# A minibinder against Mobiluncus phosphopantothenoylcysteine decarboxylase/phosphopantothenate--cysteine ligase

The surface covered by the binder was a patch of helices, bordered by loops and strands, on phosphopantothenoylcysteine decarboxylase/phosphopantothenate--cysteine ligase from Mobiluncus. It mixed aromatic and aliphatic side chains with charged ones, notably arginines. All structures and binding effects described here were computed, not measured.

Target sequence, possibly a single domain of the enzyme: MTVNHNAALHTVVLGVGASVSAYKAVEVLRLLTKLGIDVWVCPTPDSLRFVGAATWESLSGHPVHVDTFDNAAAISHVEIANRAEAFIVVAASADLIARFRLGLGDVFLTLAALTVDCPCFIAPAMHPTMWDNSATQDNVSILRERGWHFIGPVSGRLADGTTGIGRLSEPEIIVSTVQSALDWQPQGA

Starting binder, 67 residues: MTEIEELKRAFSGDPDQISLFEEFLKKNKEKYEELYTYESDEDDPELDELFDKFLEEFFEFVFEKRQ

Modelled complex:
Amino acid sequence: MTVNHNAALHTVVLGVGASVSAYKAVEVLRLLTKLGIDVWVCPTPDSLRFVGAATWESLSGHPVHVDTFDNAAAISHVEIANRAEAFIVVAASADLIARFRLGLGDVFLTLAALTVDCPCFIAPAMHPTMWDNSATQDNVSILRERGWHFIGPVSGRLADGTTGIGRLSEPEIIVSTVQSALDWQPQGA
Amino acid sequence: MTEIEELKRAFSGDPDQISLFEEFLKKNKEKYEELYTYESDEDDPELDELFDKFLEEFFEFVFEKRQ
């Protein structure tokens, strides 16, 4: 009998931040699903302007959890947080990073972050000026001290030939970093 | 895979979004012509900036349509 989503090897929360690069989280979801991982997608409300809920629901096979009042009858953030073996946030904006650092719980994703007892991974995406801002760097430093794993961001080139750090890491790097850190076995091992 | 092809793949699960994407491409074909062959693994600062501008304009187009 092959593994199905109710008997998946691992369960993860995939958070999606409000960045133009949010579409790359679709490939992260596809890669995780190919590994037999059961993925619950939690896009922030603002991220839906970049990738709509229909895409996430179609690819994950689960309802999307956005606002604390949407889907309140389906499954709670506590239930998802108790199942999660990794909490992975892709395309995290400076605002979302600040919200995680402050411990805000004003949307489903930030509530889930306050509830999970699993390793947390965050792949930021923002303009280099925002990444370089001391407020952002303070928030990143504090989250790292709390044990959060940062994946990137990486350098990107601007039209004037200068480089700036703020580009989202490639989906394959995000997934392989999580697998390596958690020592997850190949499916069927 | 080109950056444009990667976006089409990302939107493929949402018929409304892929339809809007194709409409946007048709309306702006000449403006973004150079992006149609820009591979996602290339590193060209001028095309990266053009692609960022393309993305910003596309998402503004989508927001206007969905209000």

The starting binder had no reliably predicted placement on the target. Each step edited the parent sequence, meaning the best design up to that point, and was compared with it.

## Step 1: L55K

L55K, in the binder's third helix, had a large positive predicted effect. The binder acquired a defined position, with K55 resting against target Y23. Lysine can lay its long stem along an aromatic ring while keeping its charge near water, which may have suited this site, though the contact alone did not explain so large a gain. This variant became the parent sequence.

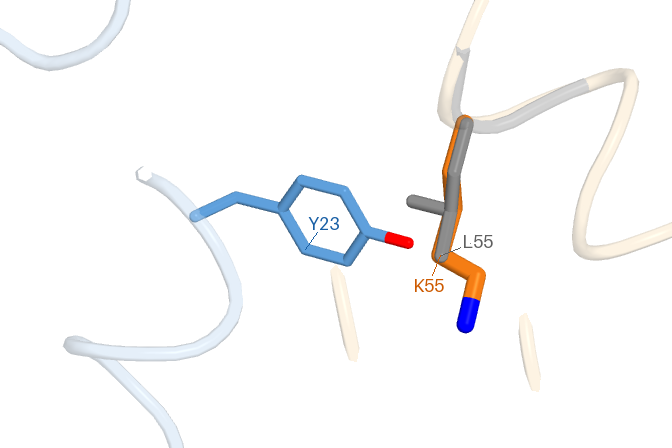
L55K beside target Y23, with the old binder laid onto the new pose, the old side chain in gray, the new one in orange and target residues in blue. Only one of the repeated predictions is pictured each time, with dashes for its possible hydrogen bonds; the description keeps to bonds found in a majority of the models.

## Step 2: R9E

The predicted effect of R9E, in the first helix, was neutral. Binder R9 had sat near the like-charged target R30, whereas E9 made no lasting contact. Removing that possible repulsion apparently mattered little, and R9 stayed.

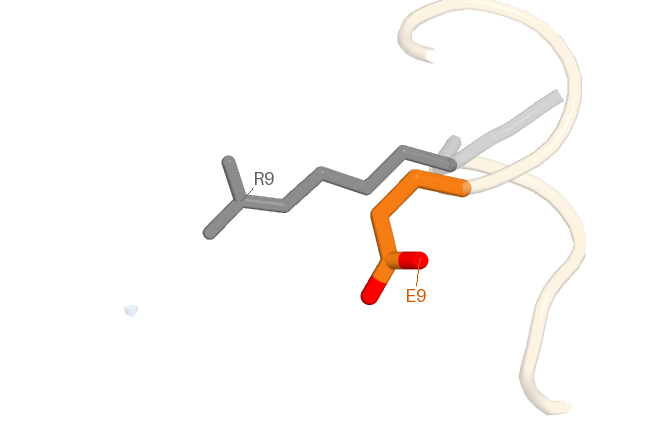
R9E, with no target residue close enough to be drawn.

## Step 3: A10E

A10E also left predicted binding about the same. Binder A10 had only grazed target V26, R30, T55 and L59. The glutamate leaned on V26 and formed a salt bridge with R30, but the cost of pulling charges out of water may have offset the pairing. The edit was not kept.

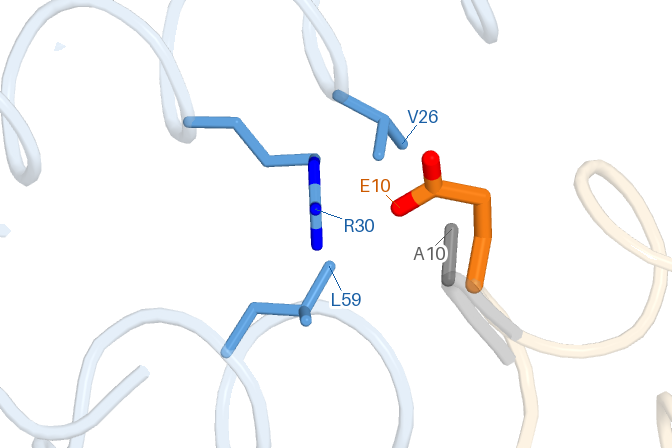
A10E with target V26, R30 and L59.

## Step 4: V62A + F63Y

Together, V62A + F63Y in the third helix had a positive predicted effect. Binder V62 had pressed against target F50, while the smaller alanine only brushed R49 and F50. Y63 kept the phenylalanine's packing on R49 and F50 and its backbone hydrogen bonds to R49, and added packing and a hydrogen bond with target D46.

Nearby, binder R66 traded a hydrogen bond to the backbone of target L48 for bonds to the backbone of R49 and F50. The helix may have seated better, though this step could not separate the two edits. Both entered the parent sequence.

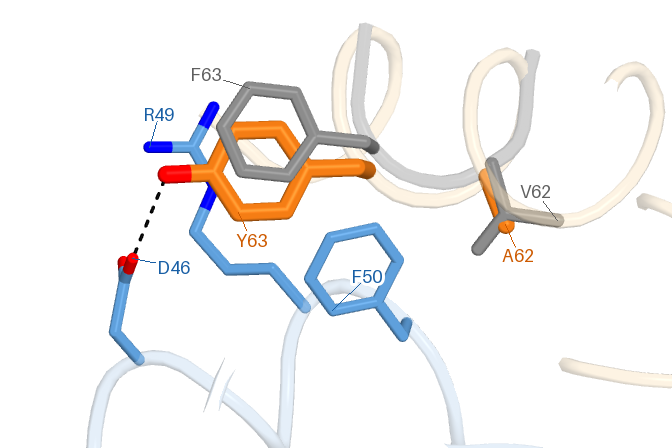
V62A + F63Y with target D46, R49 and F50.

## Step 5: E56D + E60L + Y63W

For E56D + E60L + Y63W, all in the third helix, the net predicted effect was neutral. The shorter D56 still met target V20 but no longer reached A159, while L60 made fuller contact with V20 than the glutamate had. W63 retained R49 and F50 but gave up D46, and binder E49 lost its salt bridge with target R157. Gains and losses may have cancelled, and none of the edits was carried forward.

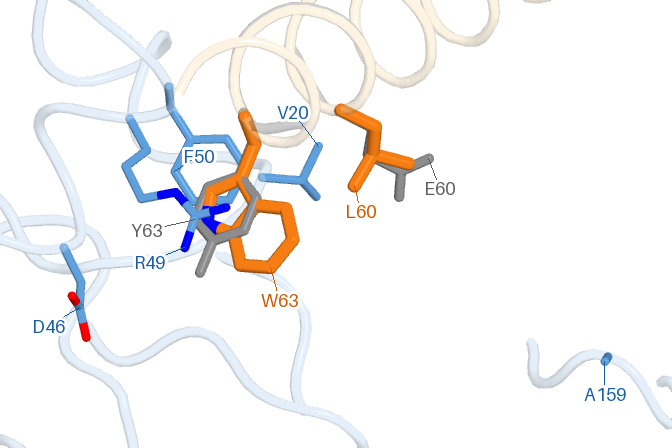
E60L + Y63W with target V20, D46, R49, F50 and A159.

## Step 6: A62L

A62L had a strongly negative predicted effect. Despite its size, the leucine only skimmed target R49 and lost F50. The binder shifted: its first helix met target Y23 and E27, while its loop residue D14 lost its packing and hydrogen bonds with target T55. Position 62 probably had little room for bulk, and alanine was retained.

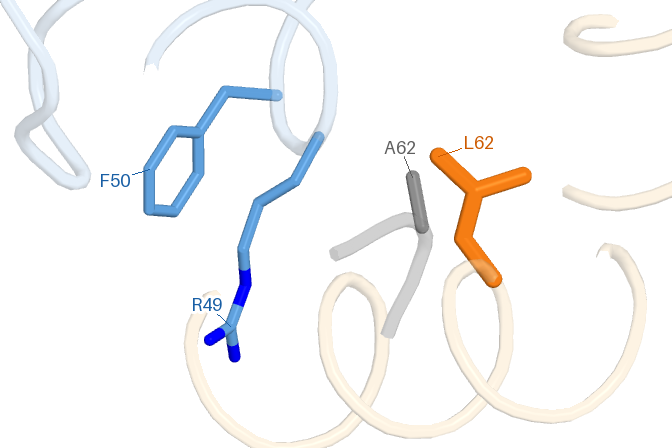
A62L with target R49 and F50.

## Step 7: E60W + Y63Q

The predicted effect of E60W + Y63Q was negative. W60 lay against target V20 and F50, where the glutamate had scarcely reached V20. Q63 still contacted R49 and F50, but lost D46 and part of the hydrogen bonding to R49. Either the missing ring at 63 or the added bulk at 60 could have been responsible. The pair was dropped.

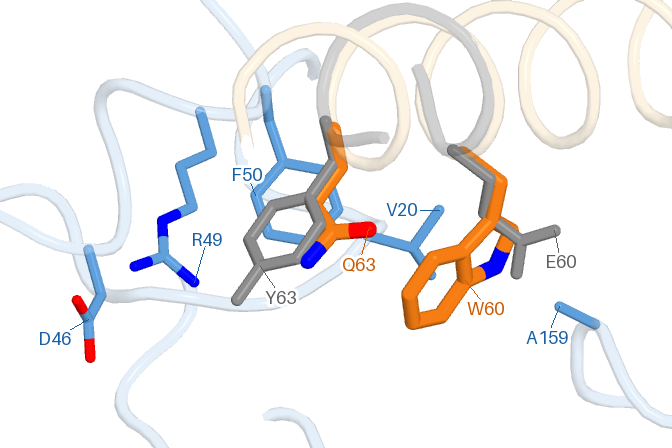
E60W + Y63Q with target V20, D46, R49, F50 and A159.

## Step 8: R66D

With R66D, near the end of the third helix, the predicted effect was large and negative. Binder R66 had rested on target R49 and hydrogen-bonded to the backbone of R49 and F50. With aspartate, the binder could no longer be placed reliably. Arginine can reach backbone carbonyls and donate hydrogen bonds, whereas a short carboxylate cannot, which likely explains the loss. R66 stayed.

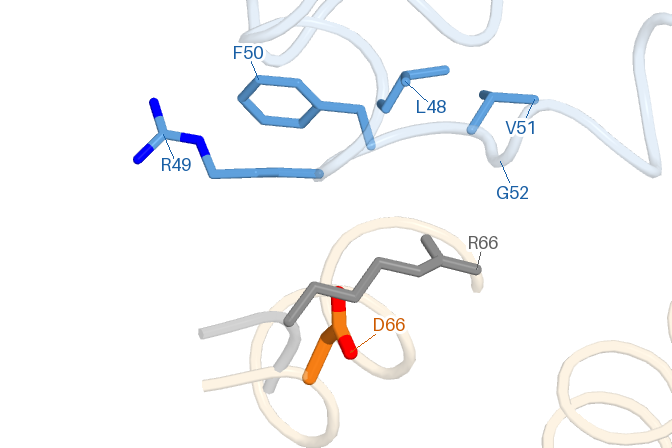
R66D with target L48, R49, F50, V51 and G52.

## Step 9: Y63F

Reverting the tyrosine with Y63F made no appreciable predicted difference. Contact with target D46 disappeared, while the packing on R49 and F50 and the backbone hydrogen bonds remained. The hydroxyl therefore seemed dispensable, pointing to V62A as the likelier source of the gain in step 4. The parent sequence kept Y63.

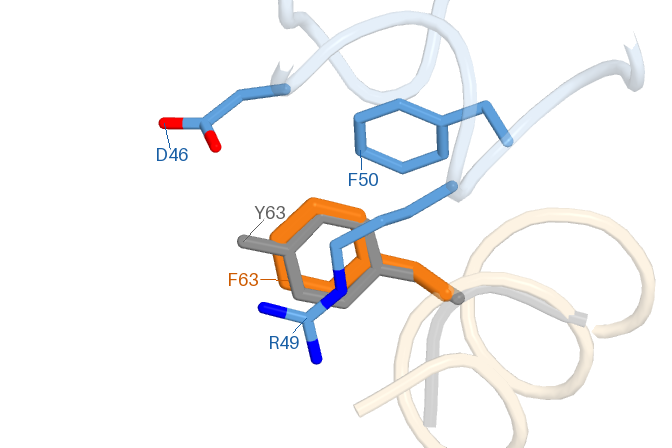
Y63F with target D46, R49 and F50.

## Step 10: K55M

K55M had a large negative predicted effect. Methionine lay against target Y23 just as lysine had, and farther along the helix binder Y63 lost its hold on target D46. Since that contact had seemed dispensable in step 9, the contacts did not account for the drop. K55 remained in the parent sequence.

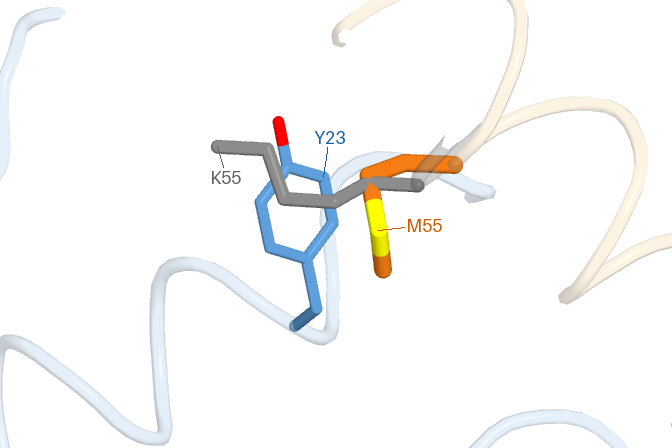
K55M with target Y23.

## Step 11: E56V

The predicted effect of E56V was strongly negative. Binder E56 had stretched across target V20 and A159, but valine only grazed V20. The binder slid, bringing its first helix onto target Y23 and pulling D14 from A54 and T55. Valine is short, uncharged and a poorer helix former, any of which may have contributed. The edit was discarded.

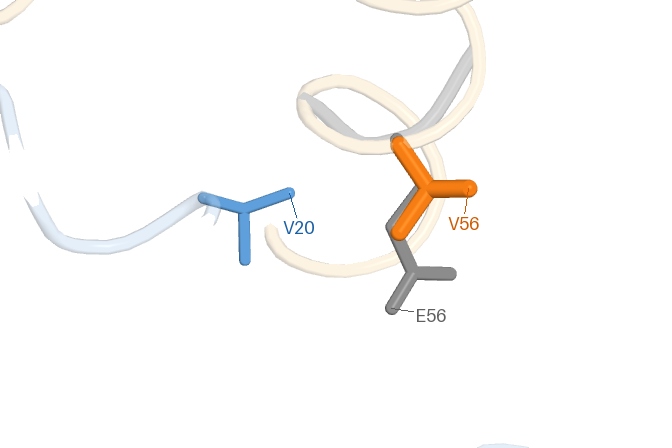
E56V with target V20, the old binder laid onto the new pose.

## Step 12: Q17R

Q17R, in the second helix, produced a large negative predicted effect. Binder Q17 had hydrogen-bonded to the backbone of target F50 and G52, while arginine bonded to that of L48 and R49 instead. Again the binder shifted and D14 lost target T55. The site probably suited the shorter reach of a neutral amide, and Q17 was retained.

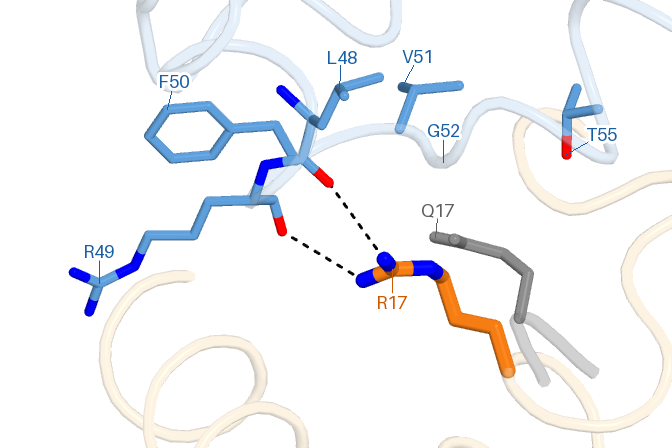
Q17R with target L48, R49, F50, V51, G52 and T55.

## Step 13: K55M + F59M + E60Q

The combination K55M + F59M + E60Q, in the third helix, had a positive predicted effect. M55 stayed against target Y23, and Q60 remained at the fringe of V20. M59 kept the phenylalanine's contacts with Y23, F50 and V51 and added V20, perhaps because a flexible chain fitted this hydrophobic patch better.

Elsewhere, binder A10 settled against target L59, Q17 against V51, and E49 formed a salt bridge with R167, while Y63 lost D46. K55M had been harmful alone, so its effect evidently depended on the accompanying edits, whose shares could not be separated. All three entered the parent sequence.

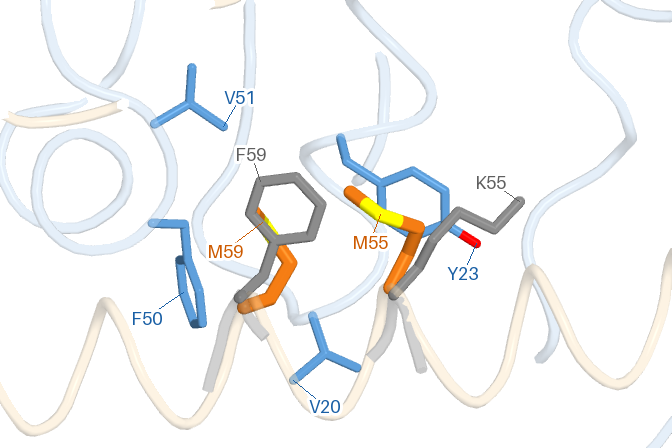
K55M + F59M with target V20, Y23, F50 and V51.

## Step 14: E6A + M59L + R66H

For E6A + M59L + R66H, the predicted effect was strongly negative. The binder lost any dependable placement. In the parent sequence, E6 had only brushed target R30, M59 had spanned the hydrophobic patch, and R66 had bonded to the target backbone. Histidine's shorter reach was a plausible cause, given step 8, but no edit was isolated. None was kept.

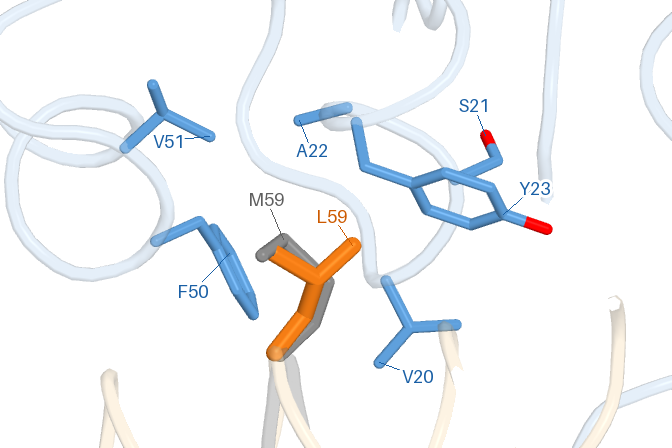
M59L with target V20, S21, A22, Y23, F50 and V51, the variant laid onto the earlier design's pose.

## Step 15: E6Y

E6Y, in the first helix, was neutral in its predicted effect. Where glutamate had hardly met target R30, tyrosine lay against it and hydrogen-bonded to E27 and R30. Binder Q67 also gained contact with target R49. As in steps 2 and 3, changes near R30 brought no benefit, and E6 stayed.

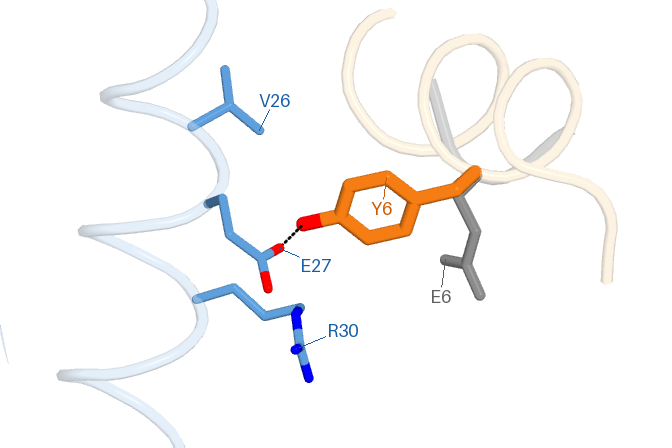
E6Y with target V26, E27 and R30.

## The resulting design

The best design came from step 13 and differed from the start by L55M + F59M + E60Q + V62A + F63Y. Its interface was modelled with confidence, and its predicted binding was far better than the start's.

Final sequence: MTEIEELKRAFSGDPDQISLFEEFLKKNKEKYEELYTYESDEDDPELDELFDKFMEEFMQFAYEKRQ

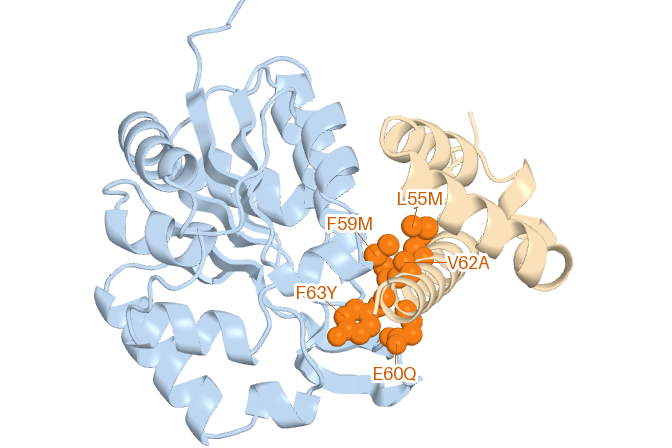
The whole final complex, with the target in pale blue, the binder in pale orange and side chains that differ from the start as orange spheres.

## What this target wants from a binder

The predictions favored a helix laid across target V20, Y23, F50 and V51, with methionine at binder position 59 and a long side chain at 55. Lysine worked at 55, while methionine did so only alongside F59M + E60Q. They also favored a small residue at 62, an aromatic ring at 63 against target R49 and F50, and R66 and Q17 bonding to the target backbone.

In the final model, binder E49, D52 and E56 supplied acidic partners for target K24, R157 and R167, while binder F11 and D14 held target T55. Of these, only position 56 was edited. D14 lost its grip in each variant that shifted, and all of those fared far worse.

The predictions argued against leucine at 62, valine at 56, arginine at 17 and aspartate at 66. Extra contacts around target R30, or a hydrogen bond to target D46, offered no clear predicted gain.